Target, a DNA-binding protein from Burkholderiales: MTDDLARELNEQFVQQFGPILSSAELVKALGYSSMAAYRQAITRDTVPVPLFQIRNRRGRFALARDVAIWLSEQRRSATMGGSARSTNDAK

Starting nanobody, numbered sequentially along the chain: QVQLQESGGGLVQAGGSLRLSCAASGNTIENYYMGWYRQAPGKEREFVAGIHLFLTDYADSVKGRFTISRDNAKNTVYLQMNSLKPEDTAVYYCAALDLPLSKVYWGQGTQVTVSS

This is the structural model for those sequences.
């Protein structure tokens, strides 16, 4: 993956949300359809970035940098998974 | 699942402009990372532009010339292409990335041809 894309995405996240993303921000940034879907992903341990807790604050948090790195990888891998054909397979 | 249909391609002179549209049906685009990719003959499909929430990103070759945008009410993503060059000639594909599922939905593509 390119360092430049992850850095550019991180700058945009930091500008809009700050260097640490709250649960409400993570639902949107990670593309979950709802807070309930995100909470299920936490329960199943399928959230794709490291989550942590902050003293005296409720909920889980993630570094904007980690979300940006992960998102840049999703963009890059899109052409790898679909390079052979166009598909609307929804599984 | 989401179905994507591109439109707006065509033949244009170098220096000209085109606006591509990607109409989505079957699901809202709000939760997807929406992107434009392109594939020239004999080349691999490459990233052009993407939009997610407030995030936009562009391939270096199109920065400053192309602008991605979306209209959630119309469930449509746009690619405004200005200052077109012959190197931009390709089939342009719309993509919807379902991030939690690591799944990509592709449109059928629209041809853009830039003559010198």
């Amino acid at each position: 993956m390119t360092d430049d894309l992850a850095r550019e995405l991180n700058e945009q996240f930091v500008q809009q949300f700050g260097p640490i993303l709250s649960s409400a921000e993570l639902v949107k940034a990670l593309g979950y359809s709802s807070m309930a879907a995100y909470r299920q992903a936490i329960t199943r341990d399928t959230v794709p970035v490291p989550l942590f807790q902050i003293r005296n604050r409720r909920g889980r948090f993630a570094l904007a940098r980690d979300v940006a790195i992960w998102l840049s990888e999703q963009r890059r891998s899109a052409t790898m998974g679909g390079s052979a054909r166009s598909t609307n397979d929804a599984k | 699942q989401v179905q994507l249909q591109e439109s707006g391609g065509g033949l244009v002179q170098a220096g000209g402009s085109l606006r591509l549209s990607c109409a989505a049906s079957g699901n809202t685009i709000e939760n997807y990372y929406m992107g434009w990719y392109r594939q020239a003959p004999g080349k691999e499909r490459e990233f052009v532009a993407g939009i997610h929430l407030f995030l936009t990103d562009y391939a270096d070759s199109v920065k400053g010339r192309f602008t991605i945008s979306r209209d959630n009410a119309k469930n449509t993503v746009y690619l405004q292409m200005n200052s077109l060059k012959p190197e931009d000639t390709a089939v342009y594909y719309c993509a919807a990335l379902d991030l939690p599922l690591s799944k990509v939905y592709w449109g059928q593509g629209t041809q853009v041809t830039v003559s010198s």

Nothing was measured in a lab, and every structure and effect described here is a computed prediction.

## Design 1

The binder was mutated D to W at position 57 and K to G at position 103. In CDR2, D57 had formed a salt bridge with target R75 and touched L5, while K103 in CDR3 had touched target A90. The prediction was that the pair greatly weakened binding, so the starting nanobody remained the template. No reliable binding pose emerged. Replacing the charge partner of R75 with a bulky ring was a plausible cause.

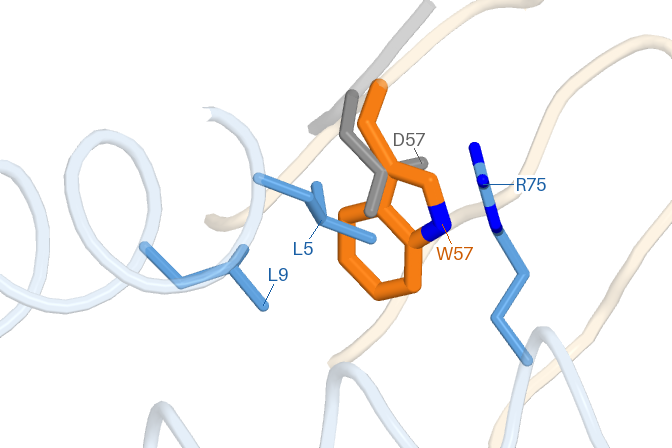
D to W at binder position 57, with the old side chain gray, the new one orange, and target L5, L9 and R75 blue. These views use one predicted model apiece and draw its polar contacts as dashes; the description keeps to bonds found in a majority of the models.

## Design 2

The mutations were Y to M at position 33 and Y to L at position 105. Y33 in CDR1 had rested against target R75, and Y105 in CDR3 had no lasting contact. In the model, the interface stayed about as strong, and the template was kept. M33 touched both R75 and target L71, suggesting that a flexible nonpolar chain could stand in for the ring. L105 made no lasting contact either.

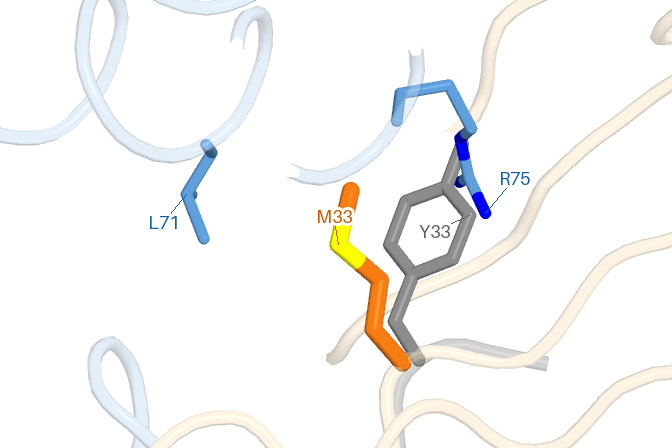
Y to M at binder position 33, with target L71 and R75.

## Design 3

The only mutation was Y to M at position 105, where the tyrosine had not engaged the target. Binding was expected to stay about level with the template, which was retained. M105 also stayed free of the target, so the ring appeared dispensable.

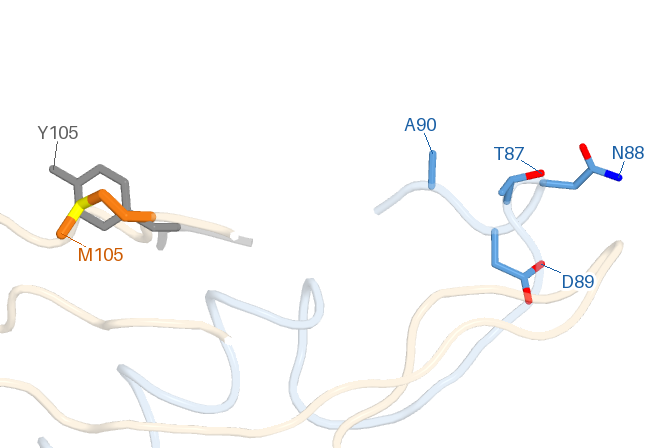
Y to M at binder position 105, with target T87, N88, D89 and A90.

## Design 4

This design combined L to V at position 53 with L to A at position 101. L53 in CDR2 had lain against target K28 and A29, whereas L101 in CDR3 had no regular partner. Relative to the template, it was a poorer predicted binder and was dropped. V53 kept K28 but lost A29, and A101 gained nothing. Valine may have been too short, although an indirect effect of A101 was possible.

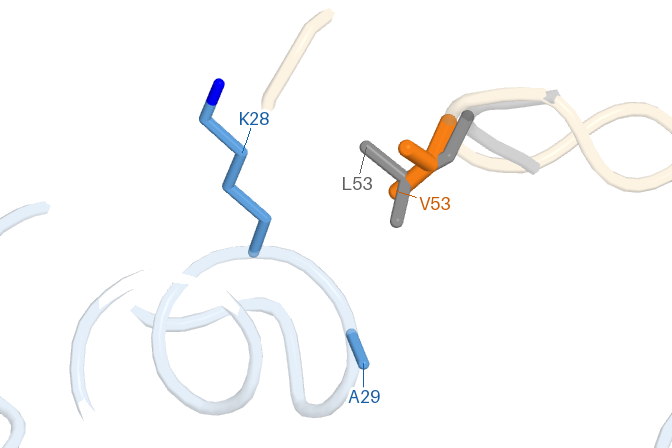
L to V at binder position 53, with target K28 and A29.

## Design 5

The binder received H to Y at position 52 and L to E at position 97. H52 in CDR2 had hydrogen-bonded to the backbone of target K28 and A29, and L97 in CDR3 had touched target A78. Together, the mutations severely impaired predicted binding and were discarded.

Y52 kept those bonds, added one to the target G31 backbone and pressed against A29 and L71, but E97 only grazed target Q74 and A78. The binder also lost the T56 hydrogen bond to target Q12 and the K63 salt bridge to target E8. The larger ring may have displaced CDR2, or the new charge may have suited its surroundings poorly.

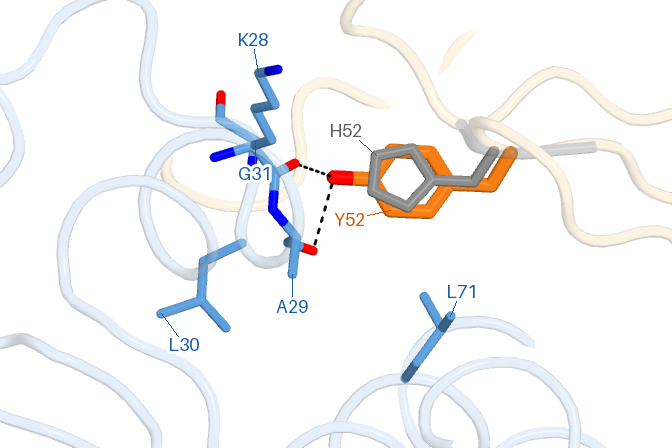
H to Y at binder position 52, with target K28, A29, L30, G31 and L71.

## Design 6

The mutations were Y to H at position 33 and L to F at position 97, whose original side chains had touched target R75 and A78, respectively. The pair was predicted to weaken binding sharply, and the template stood. H33 touched target L71 and R75 and hydrogen-bonded to R75, while F97 still reached A78. These contacts did not explain the decline.

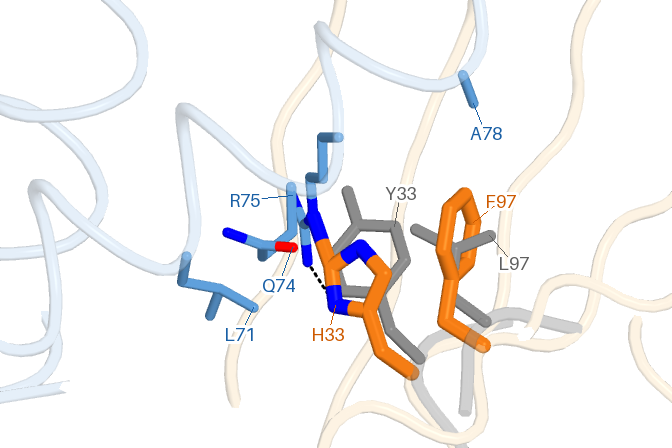
Y to H at binder position 33 and L to F at 97, with target L71, Q74, R75 and A78.

## Design 7

CDR2 was mutated F to L at position 54 and D to G at position 57. F54 had covered target Q12, F13, Q16 and F17, and D57 had met L5 and paired with R75. The modelled interface was much weaker, so neither mutation was kept. The binder shifted, L54 held only Q16, and G57 scarcely reached R75. Losing both the hydrophobic packing and the salt bridge probably left the loop poorly anchored.

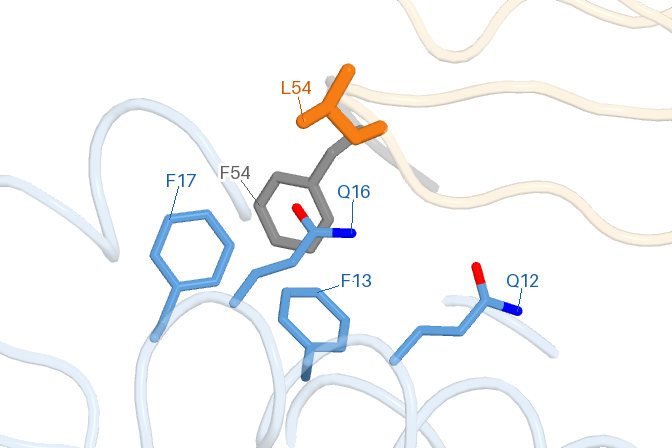
F to L at binder position 54, with target Q12, F13, Q16 and F17.

## Design 8

CDR3 was mutated L to V at position 97 and K to N at position 103, replacing residues that had touched target A78 and A90. Binding was expected to decrease, and the template was unchanged. Neither new residue held a contact, probably because both were shorter than the originals.

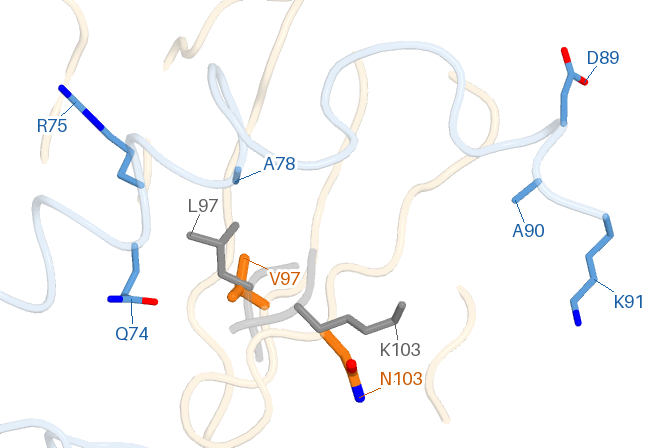
L to V at binder position 97 and K to N at 103, with target Q74, R75, A78, D89, A90 and K91.

## Design 9

This design paired L to V at position 53 with Y to E at position 105. L53 had touched target K28 and A29, and Y105 had no lasting partner. It was a poorer predicted binder than the template and was set aside. As in design 4, V53 lost A29, while E105 stayed unengaged. The repeat pointed toward the shorter valine, though it was never tested alone.

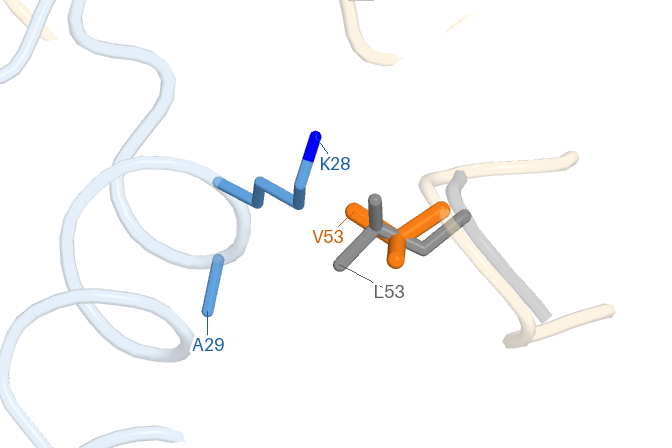
L to V at binder position 53, with target K28 and A29.

## Design 10

The single mutation was V to W at position 104 in CDR3, where the valine had touched target A78. It improved predicted binding, and this design became the template. W104 lay against both R75 and A78 of the target and hydrogen-bonded to S77. Elsewhere, binder N31 reached target G31 and binder L97 left A78. The broad indole probably covered more of this helix than valine could.

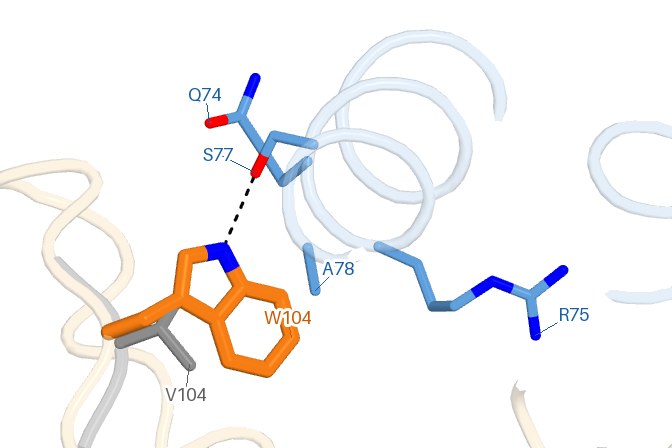
V to W at binder position 104, with target Q74, R75, S77 and A78.

## Design 11

The mutations were Y to K at position 32 and L to F at position 53. Y32 in CDR1 had no lasting contact, and L53 in the new template had touched target F17, K28 and A29. The pair was predicted to strengthen binding, and both were carried forward.

F53 kept the same partners, and K32 made no steady contact. Binder N31 gained a hydrogen bond to the target G31 backbone, and binder H52 reached target L71. An aromatic ring may have filled the space beside F17 better, but the two mutations were not separated here.

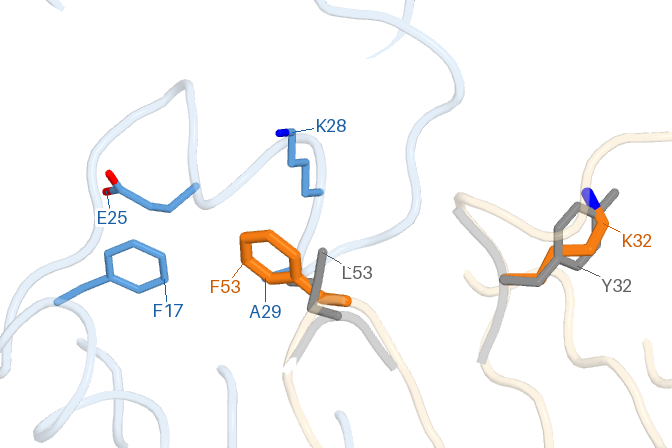
L to F at binder position 53 and Y to K at 32, with target F17, E25, K28 and A29.

## Design 12

This design reverted W to V at position 104, removing the ring that had touched target R75 and A78 and bonded to S77. The modelled interface was about as strong as before, and the template kept W104. V104 only brushed A78, and binder Y37 and W106 lost contact with it too. The level result despite these losses suggested that tryptophan's benefit depended on the rest of the binder, or was less certain than design 10 implied.

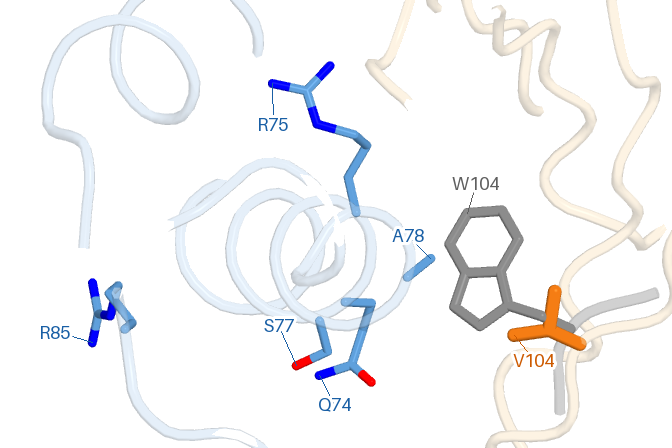
W to V at binder position 104, with target Q74, R75, S77, A78 and R85.

## Design 13

The binder was mutated Y to R at position 33 and L to R at position 55. Y33 had rested on target R75, and L55 in CDR2 on target L9, Q12 and F13. Binding was expected to fall steeply, and the template stayed. The model found no dependable pose. One arginine would have faced the like charge of R75 and the other a largely hydrophobic patch, so either could have been responsible.

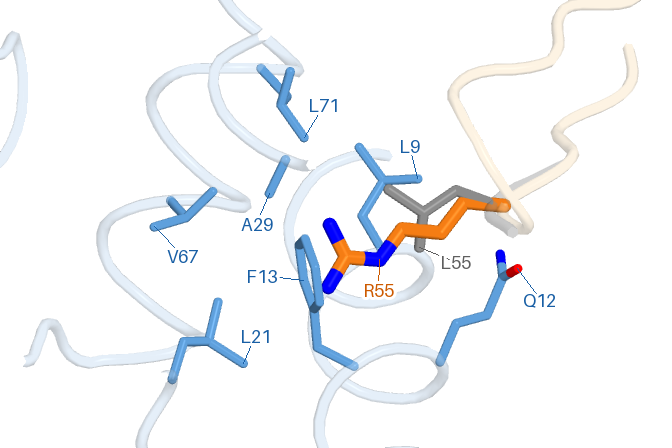
L to R at binder position 55, laid onto the template's pose, with target L9, Q12, F13, L21, A29, V67 and L71.

## Design 14

The mutations were L to N at position 97 and Y to D at position 105. In this template L97 had touched target Q74, and Y105 had no regular partner. The result was a poorer predicted binder and was not kept. N97 only skimmed target Q74 and S77, D105 made no lasting contact, and binder L99 lost target L30, G31 and L71. The polar substitutions may have unsettled the hydrophobic packing of CDR3.

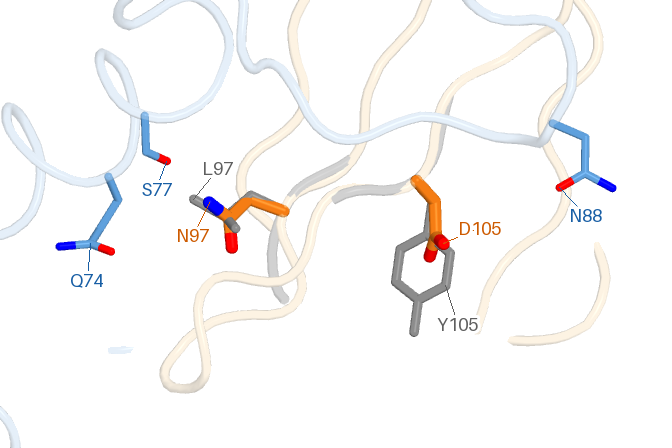
L to N at binder position 97 and Y to D at 105, with target Q74, S77 and N88.

## Design 15

This design combined F to L at position 53 with Y to I at position 105. F53 had touched target F17, K28 and A29, while Y105 had stayed free. The mutations impaired predicted binding and were dropped. L53 lost F17, and I105 made no lasting contact. Since position 105 had tolerated other nonpolar residues, losing the ring at 53 was the likelier cause.

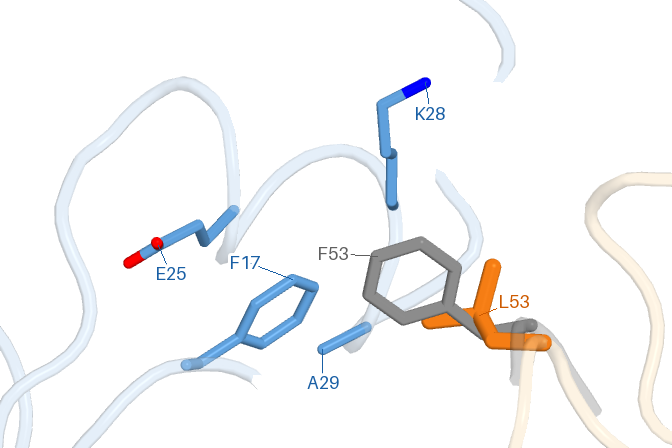
F to L at binder position 53, with target F17, E25, K28 and A29.

## Design 16

CDR2 was mutated F to Y at position 54 and L to F at position 55. F54 had touched target Q12, F13, Q16 and F17, and L55 had touched L9, Q12 and F13. The pair was predicted to weaken binding, leaving the template in place. F55 kept leucine's partners, but Y54 retained only F17. The added hydroxyl, or crowding by the neighboring ring, may have pushed it out of position.

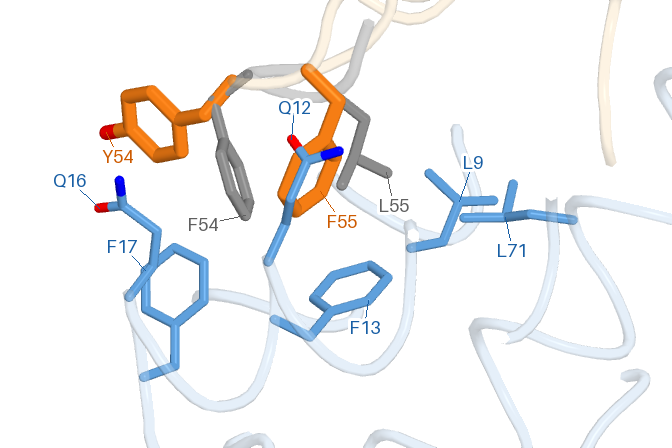
F to Y at binder position 54 and L to F at 55, with target L9, Q12, F13, Q16, F17 and L71.

## Design 17

The mutations were Y to F at position 33 and F to M at position 54. Y33 had touched target R75, and F54 had spanned target Q12, F13, Q16 and F17. The modelled interface was stronger, and this design became the template. Both new residues kept the old partners, while binder F53 additionally reached target F13 and E25. Flexible methionine may have let F53 settle more closely, though removing the hydroxyl at 33 could also have contributed.

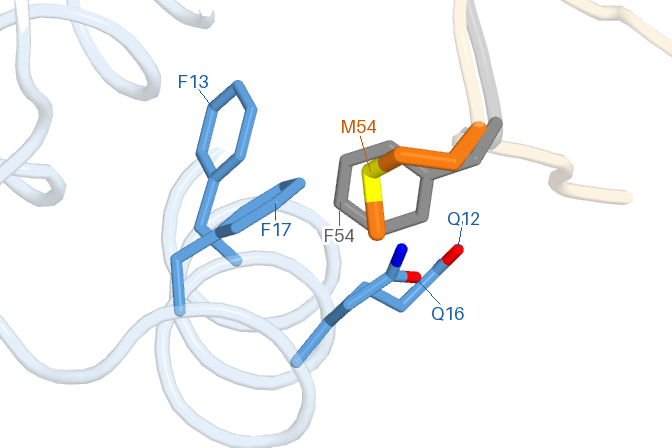
F to M at binder position 54, with target Q12, F13, Q16 and F17.

## Design 18

The binder received N to P at position 31 and L to V at position 97. N31 in CDR1 had hydrogen-bonded to the target G31 backbone, and L97 had touched target Q74. Binding was expected to decrease greatly, and the template was retained.

P31 only grazed target G31, Y32 and S33, and V97 held no contact. Binder L99 lost target L71, and binder S102 lost its hydrogen bond to Q74. Proline could not donate asparagine's hydrogen bond, and valine again seemed too short, so both may have contributed.

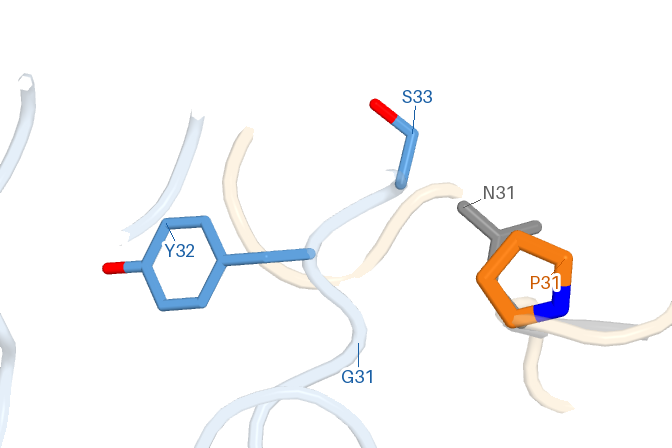
N to P at binder position 31, with target G31, Y32 and S33.

## Final design

Design 17 was the best overall, with a confidently modelled interface and far better predicted binding than the start. It carried Y to K at position 32, Y to F at 33, L to F at 53, F to M at 54 and V to W at 104.

Final sequence: QVQLQESGGGLVQAGGSLRLSCAASGNTIENKFMGWYRQAPGKEREFVAGIHFMLTDYADSVKGRFTISRDNAKNTVYLQMNSLKPEDTAVYYCAALDLPLSKWYWGQGTQVTVSS

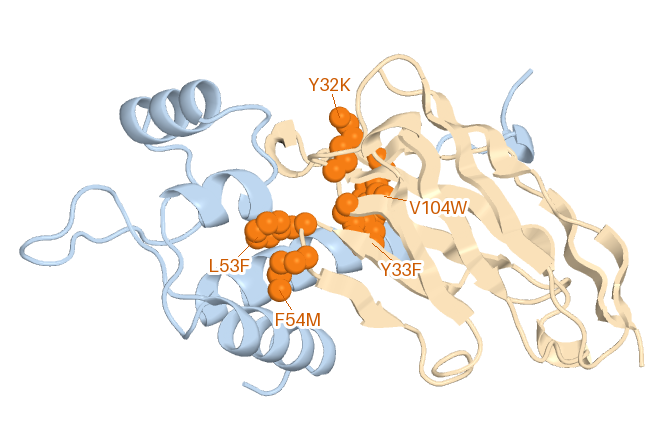
The final complex, with the target pale blue, the binder pale orange and the side chains that differ from the start as orange spheres.

## What the predictions favored

The predictions favored a hydrophobic CDR2 tip against target L9, F13, F17 and A29: phenylalanine at binder position 53, methionine or phenylalanine at 54, and leucine at 55. Beside it, binder H52 and N31 hydrogen-bonded to the target backbone at K28, A29 and G31.

Target R75 was best met by the negative charge of binder D57 and an uncharged, largely nonpolar side chain at 33. In CDR3, every design that replaced L97 fared worse. The untested L99 covered target L30, W70, L71 and Q74, and tryptophan at 104 helped once but later proved dispensable. Position 105 accepted leucine or methionine.

The predictions argued against shortening 53 or 97, removing the charge at 57, placing arginine at 33 and 55, or putting proline at 31. Extra hydrogen bonds from tyrosine at 52 or histidine at 33 did not rescue their designs. All these warnings came from paired mutations, so the blame on any single residue remained an inference.